# Mutating a nanobody against a DUF3577 protein

The target was a DUF3577 domain-containing protein from Pseudomonadota, possibly just one domain of it.

Target sequence: MSNEIKYFDLHTTGIGYLNRIREVAPRKGNPFIATTIAALHGASDAVEYSYIDCNVVGTEATKLVRRCMEAVEAGKKVLVSFRIGDIWADSFTYDKGEKKGQSGASLKGRLLFIGWIKVDGETVYEAKPKDADADTPRNTDADSQQDAA

Starting nanobody (VHH): QVQLQESGGGLVQAGESLRLSCAASGGTSSLYVMGWFRQAPGKEREFVASINLSDGSTYAMDFVKGRFTISRDNSKNTLYLQMNSLKPEDTAVYYCAASTLRPIGSASFLYEYWGQGTQVTVSS

The predicted pose of the binder on its target:
């Protein structure tokens, strides 16, 4: 019996800000990195955000996100191009605040790949062309958003 | 476990040259980039120059262009920084750094491995 598991490609690509980077130590299994991505959509002059709670799965993506933790905690704007696998929705009920008792939903996914990173508008990382694919959003698409988020 | 050891620092007069070396050892086959940073007293660490270990391309900050040259010797896993026409403003602790990631420019937080630093002092 093969130990290799193959997966179908349900992928979502885009650009978004990294938020809430944290290490998760489950009772069972290995620790992993999690982050909430504020994914940009809509018109460039009327940007909207969808928040996607991601477990970071890619080996290089894990290293990159972990290294961005200090910048995000310091309040810097960390913008990435991403490929997320297996987006799904989880429902929950707010247990505090003005929305207490109301239902909400969160989008979840697996962060597979980061194509480039900007910190406060400065490009600090780009994957090699052979590692990036045609679906990786172009870095120049993000220039108009660096101060808006 | 990658280890980096700098050498070649010292006290020199303005206008003189120094060559810094950084010996890399341990699992170095996975390194993508090596570079030099510096930190003057009371200032934040700043990027000086880097070299891509796969294709040899280099990147250096404008404040050192024409004066500092980064290079390496693949067979010895050694990184160099040739510093010419030194000025008192170049006085700092110089750090060798390396990463398996692909940082661009001044992204010090993407460098995974660091040396202990070597002092360069340029007197006027």
């Amino acid at each position: 019996m093969s130990n290799e598991i193959k997966y179908f490609d349900l992928h979502t690509t885009g650009i978004g800000y990294l938020n809430r980077i944290r290490e998760v130590a489950p009772r069972k299994g290995n620790p992993f990195i999690a982050t909430t991505i504020a994914a940009l959509h809509g018109a460039s002059d009327a940007v909207e955000y969808s928040y996607i709670d991601c477990n970071v799965v890619g080996t290089e993506a894990t290293k990159l996100v972990r290294r961005c933790m200090e910048a995000v905690e310091a309040g810097k704007k960390v913008l990435v191009s991403f490929r997320i696998g297996d987006i799904w929705a989880d429902s929950f009920t707010y247990d505090k605040g003005e929305k207490k008792g109301q239902s909400g939903a969160s989008l979840k996914g697996r962060l597979l790949f980061i194509g480039w990173i900007k910190v406060d508008g400065e490009t600090v990382y780009e994957a090699k062309p052979k590692d990036a694919d045609a679906d990786t959003p172009r870095n120049t698409d993000a220039d108009s958003q660096q101060d808006a988020a | 476990q990658v280890q980096l050891q700098e050498s070649g620092g010292g006290l020199v007069q303005a206008g003189e040259s120094l060559r810094l070396s950084c010996a890399a050892s341990g699992g170095t086959s996975s390194l993508y980039v090596m570079g030099w940073f510096r930190q003057a007293p009371g200032k934040e660490r700043e990027f000086v120059a880097s070299i891509n270990l796969s294709d040899g391309s280099t990147y250096a900050m404008d404040f050192v262009k024409g004066r500092f040259t980064i290079s390496r010797d693949n067979s010895k896993n050694t990184l160099y920084l040739q510093m010419n026409s030194l000025k008192p403003e170049d006085t700092a602790v110089y750090y060798c750094a390396a990463s398996t990631l692909r940082p661009i420019g001044s992204a010090s937080f993407l460098y995974e491995y660091w040396g202990q630093g070597t002092q360069v002092t340029v007197s006027s």

The site combined a helix carrying target E60, K63, L64, R67 and C68 with a strand region including V119 and T123 to E126, followed by loop residues A127 and K128 and helical D131. The nanobody approached it mostly through CDR3, with binder Y32 contributing from CDR1. Numbering runs sequentially along each chain, without an antibody scheme.

All structures here were computed, so read every effect on binding as a prediction rather than a measurement. Each step mutated the incumbent, meaning the best design up to that point.

## Step 1: L110D

With L110D, the predicted interaction was severely undermined. Binder L110, in CDR3, had rested against target R67 and V124, and the aspartate variant gave no reliable pose. A carboxylate might seem a good partner for arginine, but it probably made a poor substitute for leucine beside the nonpolar valine. The starting design stayed.

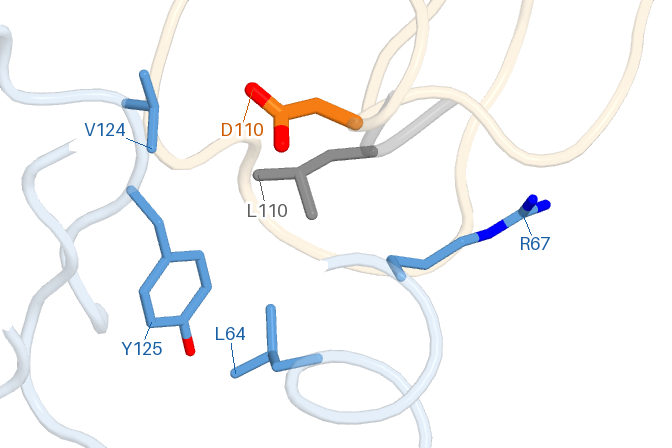
L110D laid onto the earlier pose, with the old side chain in gray, the new one in orange, and target L64, R67, V124 and Y125 in blue. Here and below, any dashes link polar atoms that lie close in one sampled model; the text follows the consensus of the predictions, so the two can differ.

## Step 2: Y111T

Predicted binding by the Y111T variant trailed the incumbent's by a wide margin. Binder Y111, also in CDR3, had hydrogen-bonded to target R67 through its backbone. Threonine keeps those backbone atoms, yet the complex could not be placed with confidence, so that contact did not explain the loss.

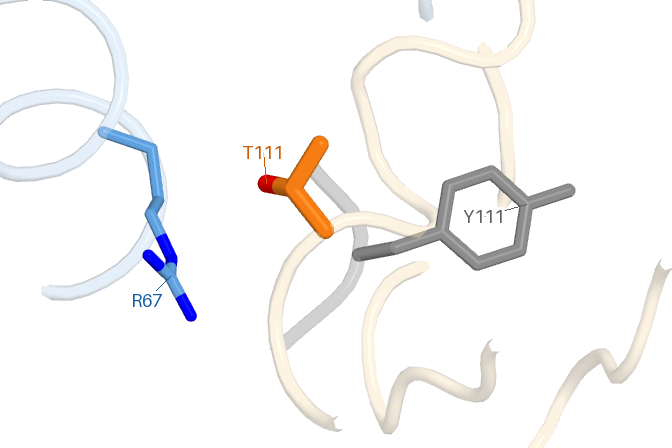
Y111T overlaid on the earlier pose, beside target R67.

## Step 3: Y111K

Y111K came out as a much looser binder in the prediction. Again no dependable complex replaced the one with the backbone bond to target R67. A positive charge near that arginine could be unfavorable, but neutral threonine had failed too, making loss of the tyrosine the simpler explanation.

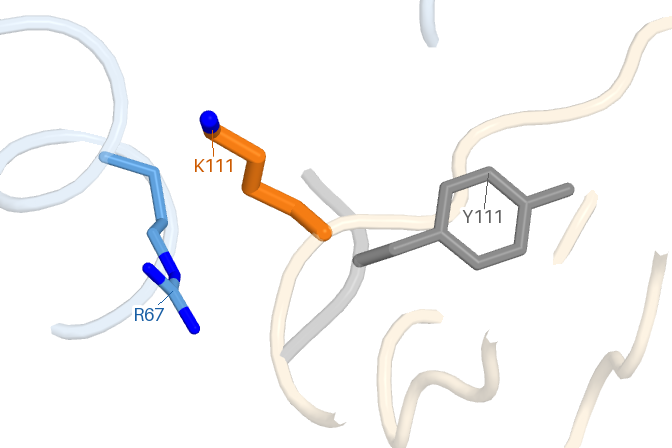
Y111K superimposed on the earlier pose, with target R67.

## Step 4: S106T

The S106T binder was predicted to bind far more strongly and became the incumbent. In CDR3, binder S106 had hydrogen-bonded to target E122, which the threonine only grazed.

The gains appeared elsewhere. Binder T100 formed a backbone hydrogen bond to target K128, while binder R102 gave up packing against target Y125 and gained both packing and a salt bridge with target E126. Threonine's extra methyl group restricts the backbone more than serine does, so it may have favored a loop shape that allowed these contacts.

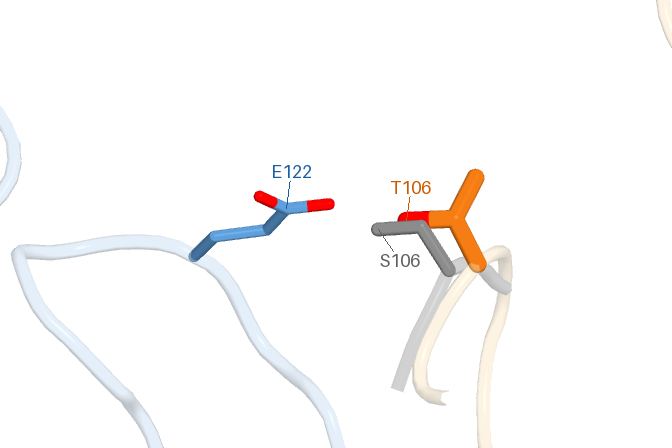
The S106T mutation near target E122.

## Step 5: Y111M

Set against the new incumbent, Y111M was a much weaker predicted binder. The backbone bond from binder Y111 to target R67 gave way to an unresolved binding mode. Small polar, charged and flexible hydrophobic replacements had now all fared badly, suggesting that the ring supported the loop, although the target contacts could not establish this.

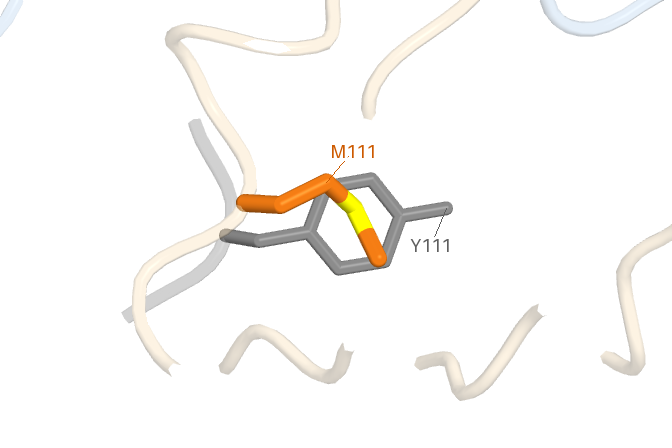
Y111M, with no target residue close enough to be drawn.

## Step 6: I104W

I104W sharply reduced modeled target engagement. Binder I104, in the middle of CDR3, had lain along target T123, V124, Y125 and E126, with a backbone-to-backbone hydrogen bond to V124. No trustworthy pose emerged with tryptophan. The indole was plausibly too bulky to let the two backbones pair.

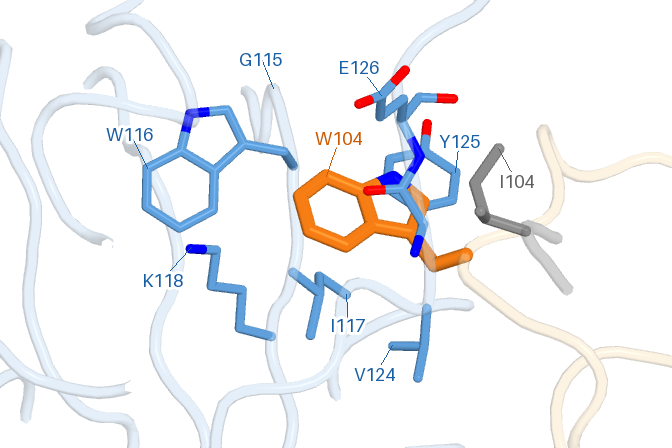
I104W laid onto the earlier pose among target G115, W116, I117, K118, V124, Y125 and E126.

## Step 7: L110P

L110P badly disrupted the predicted interaction. Binder L110 by then touched target Y125 as well as R67 and V124, whereas the proline variant had no convincing placement. Proline constrains the backbone and, like aspartate, lacks leucine's nonpolar reach, which this patch appeared to need.

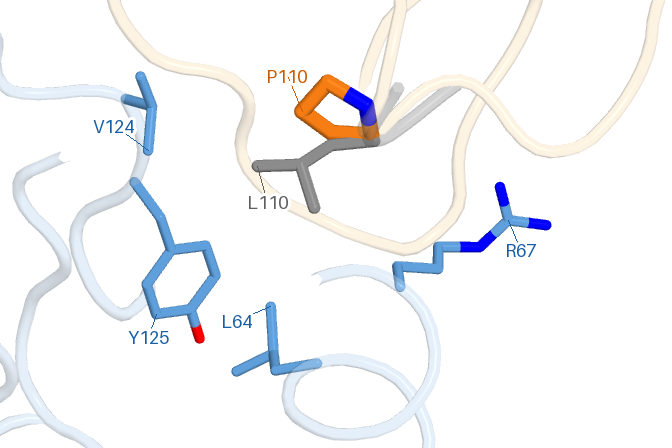
L110P overlaid on the earlier pose, with target L64, R67, V124 and Y125.

## Step 8: Y32F

Computed binding by Y32F fell far short of the incumbent's. Binder Y32 in CDR1 had leaned on target K128, but phenylalanine kept no consistent target contact. The T100 backbone bond to target K128 and the R102 salt bridge to target E126 also disappeared, and binder R102 returned to target Y125. Removing one hydroxyl thus reversed much of the rearrangement seen with S106T, hinting that it helped hold that arrangement.

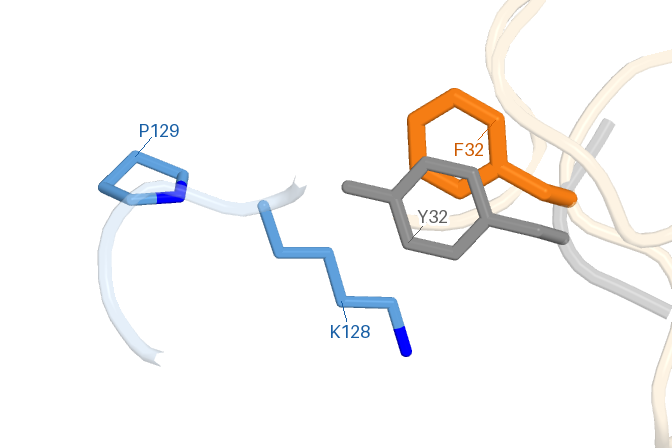
Y32F next to target K128 and P129.

## Step 9: E112Y

The prediction for E112Y was much looser binding. Binder E112, late in CDR3, had formed a salt bridge with target K63 and lain against target R67. With tyrosine, the docking became uncertain. A bulky neutral ring probably could not replace an acid facing two basic residues.

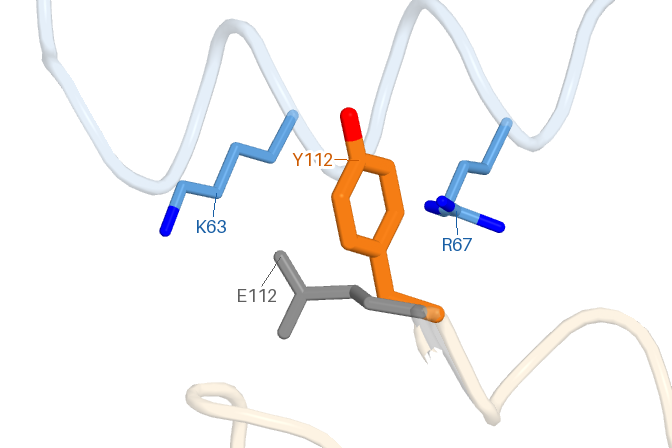
E112Y superimposed on the earlier pose, near target K63 and R67.

## Step 10: Y32V

Y32V was expected to bind far more weakly than the incumbent. Valine lost the contact with target K128, as phenylalanine had. Binder T100 again lost its bond to target K128, and binder R102 lost both its packing and its salt bridge with target E126. New contact between binder F109 and target V119 evidently did not compensate. Both replacements lacked the hydroxyl, consistent with this pose depending on the full tyrosine.

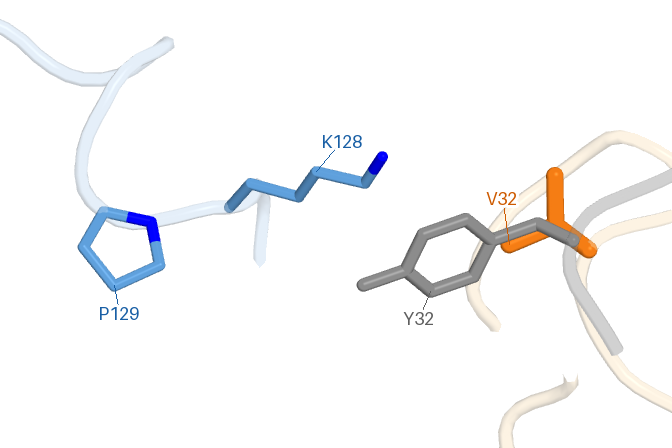
Y32V beside target K128 and P129.

## Step 11: R102D

Compared with the incumbent, R102D was a far weaker binder in the model. Binder R102 in CDR3 had contacted target E126 and K128 and formed a salt bridge with E126. Aspartate only skimmed the target from V124 to K128, and binder I104 lost contact with target T123. The mutation shortened the side chain and put an acid near an acid, and both likely hurt.

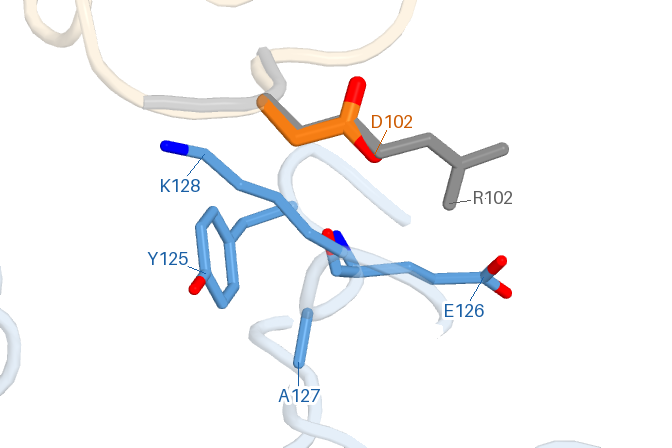
R102D alongside target Y125, E126, A127 and K128.

## Step 12: T100H

Predicted engagement dropped steeply with T100H. Binder T100, early in CDR3, had linked both sides of the site, hydrogen-bonding to target K63 and, through its backbone, to target K128. Histidine yielded no credible pose. Its ring can form hydrogen bonds, but may have been too large to keep that geometry.

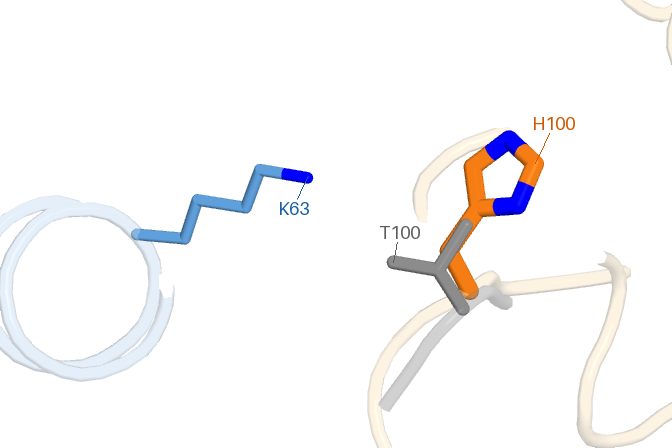
T100H near target K63.

## Step 13: P103G

P103G reinforced the predicted interaction and was carried forward with S106T as the new incumbent. Binder P103 in CDR3 had made only marginal contact with target V124, whereas glycine formed a backbone hydrogen bond to target Y125.

The pose also shifted. Binder I104 gained a backbone-to-backbone bond with target E126, and binder R102 a backbone bond to target E60. Binder T100 switched to bonding target K63 through its backbone, and both T100 and binder Y32 lost their contacts with target K128. Replacing proline frees an amide NH and relaxes the chain, which probably let the loop fit the strand better.

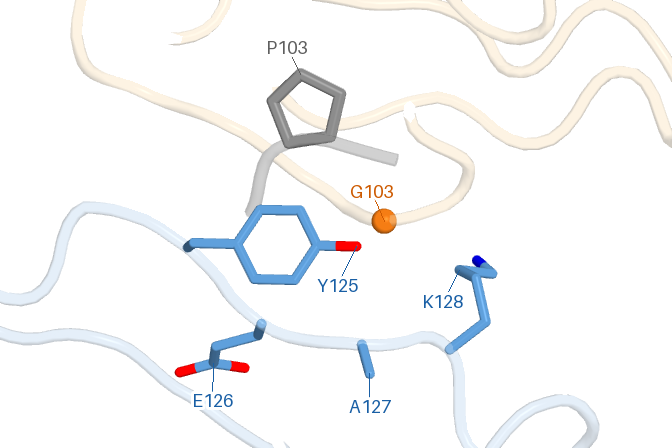
P103G with the old binder laid onto the new pose, near target Y125, E126, A127 and K128.

## Step 14: G105R

Modeled binding by G105R lagged far behind the incumbent's. Binder G105 in CDR3 had just brushed target V124 and Y125. Arginine added packing and a backbone-to-backbone bond with target V124, plus a salt bridge to target E126. Elsewhere, binder T100 gained a hydrogen bond to target K63, binder R102 a backbone bond to target Y125, and binder L110 contact with target R67.

However, three hydrogen bonds vanished: from the T100 backbone to target K63, from the G103 backbone to target Y125, and from T106 to the backbone of target T123. The contacts alone did not explain so large a drop, but the loop may have needed glycine's conformational freedom here.

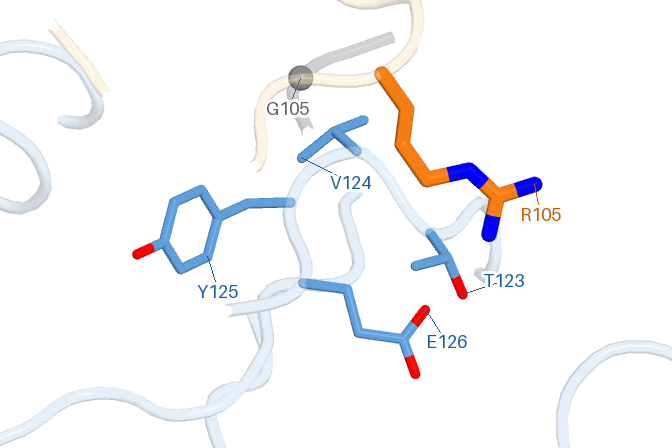
G105R alongside target T123, V124, Y125 and E126.

## Step 15: L101F

L101F was predicted to be a looser binder, though the drop was not drastic. Binder L101 in CDR3 had nestled against target K63 and L64. Phenylalanine kept both and also reached target E60, R67 and Y125, but binder T100 lost its backbone bond to target K63. The larger ring may have bought extra contact by displacing the neighboring backbone.

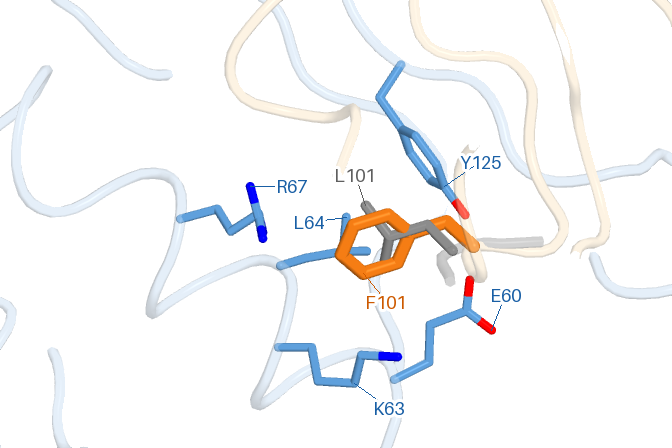
L101F among target E60, K63, L64, R67 and Y125.

## Step 16: E112P

The E112P binder was expected to bind more weakly than the incumbent. In this pose binder E112 lay against target R67 and formed a salt bridge with it, while proline hardly reached it. Together with E112Y, this suggested that an acid suited the basic face of the helix.

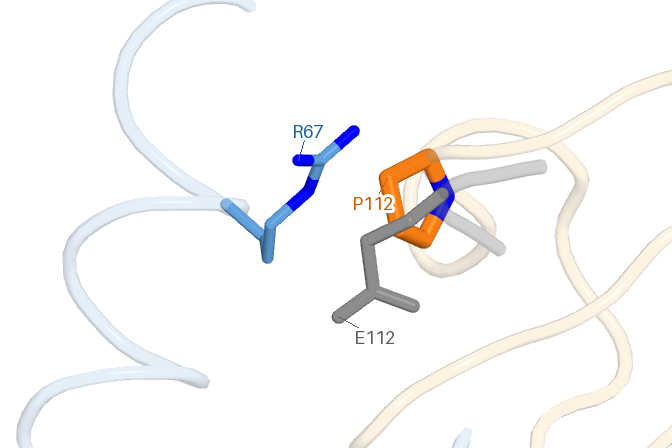
E112P beside target R67.

## Step 17: L101G

Set against the incumbent, L101G was a much weaker predicted binder. Glycine removed the side chain that had met target K63 and L64, and no well-defined complex remained. Given the milder penalty for phenylalanine, the position seemed to need hydrophobic bulk, with leucine the best fit tested.

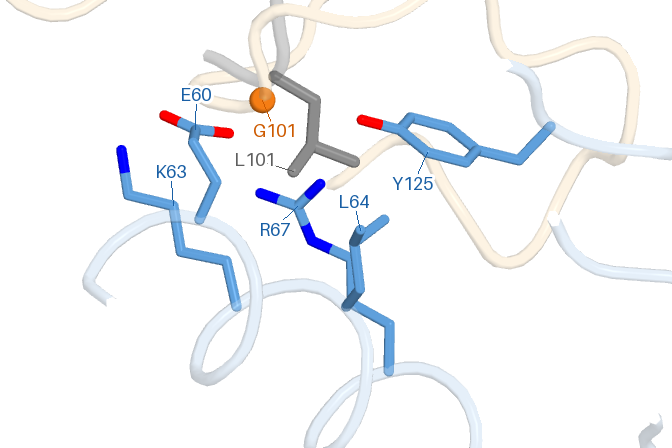
L101G with target E60, K63, L64, R67 and Y125.

## Step 18: L110D

On the S106T/P103G background, L110D greatly reduced predicted engagement. Binder L110 now sat against target V124 and Y125, and aspartate once more left the pose undetermined. The same result in two backgrounds supported the view that this patch preferred a nonpolar partner.

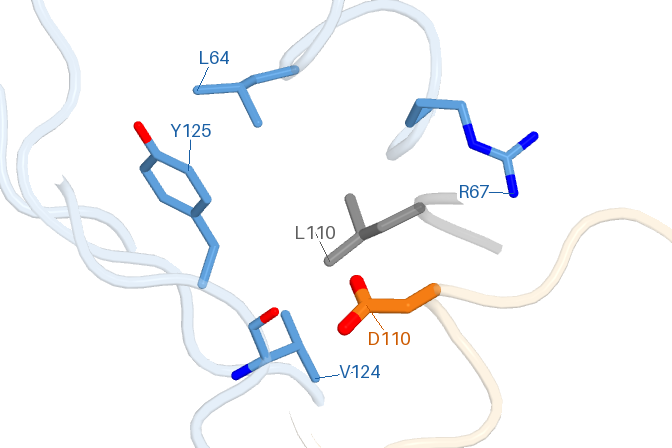
L110D shown near target L64, R67, V124 and Y125.

## The resulting design: S106T/P103G

The best design overall carried S106T/P103G. It was predicted to bind far better than the start, with a confidently modeled interface.

Final sequence: QVQLQESGGGLVQAGESLRLSCAASGGTSSLYVMGWFRQAPGKEREFVASINLSDGSTYAMDFVKGRFTISRDNSKNTLYLQMNSLKPEDTAVYYCAASTLRGIGTASFLYEYWGQGTQVTVSS

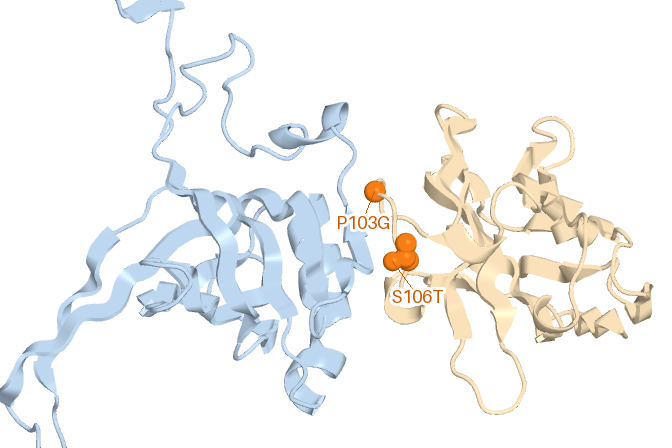
The whole final complex, with the target in pale blue, the binder in pale orange and the side chains that differ from the start as orange spheres.

## What this target wants from a binder

The predictions favored a CDR3 that hydrogen-bonded along the target strand, largely through backbone atoms. Binder G103 bonded to target Y125, I104 to target E126, and T106 to target T123 and V124. That stretch did best with glycine at 103 and 105, isoleucine at 104 and threonine at 106.

They also favored medium-sized hydrophobic side chains on either side: binder L101 against target K63 and L64, and binder L110 against target V124 and Y125. Binder A107 touched target V124, and binder F109 covered target R67, C68, V119 and V124, though neither was mutated.

Among polar positions, the models preferred a small threonine at binder 100 near target K63, arginine over aspartate at 102, which ended up against target E60, and glutamate at 112 opposite target R67. Binder Y111 was worth keeping despite making little direct contact. So was binder Y32, although it was tested only before the pose shifted.

The changes to avoid, by these predictions, were an acid at 102 or 110, proline at 110, loss of the side chain at 101 or the charge at 112, and added bulk at 100, 101, 104 or 105. Extra contacts did not improve predicted binding when they came at the expense of the loop's existing backbone hydrogen bonds, as with G105R and L101F.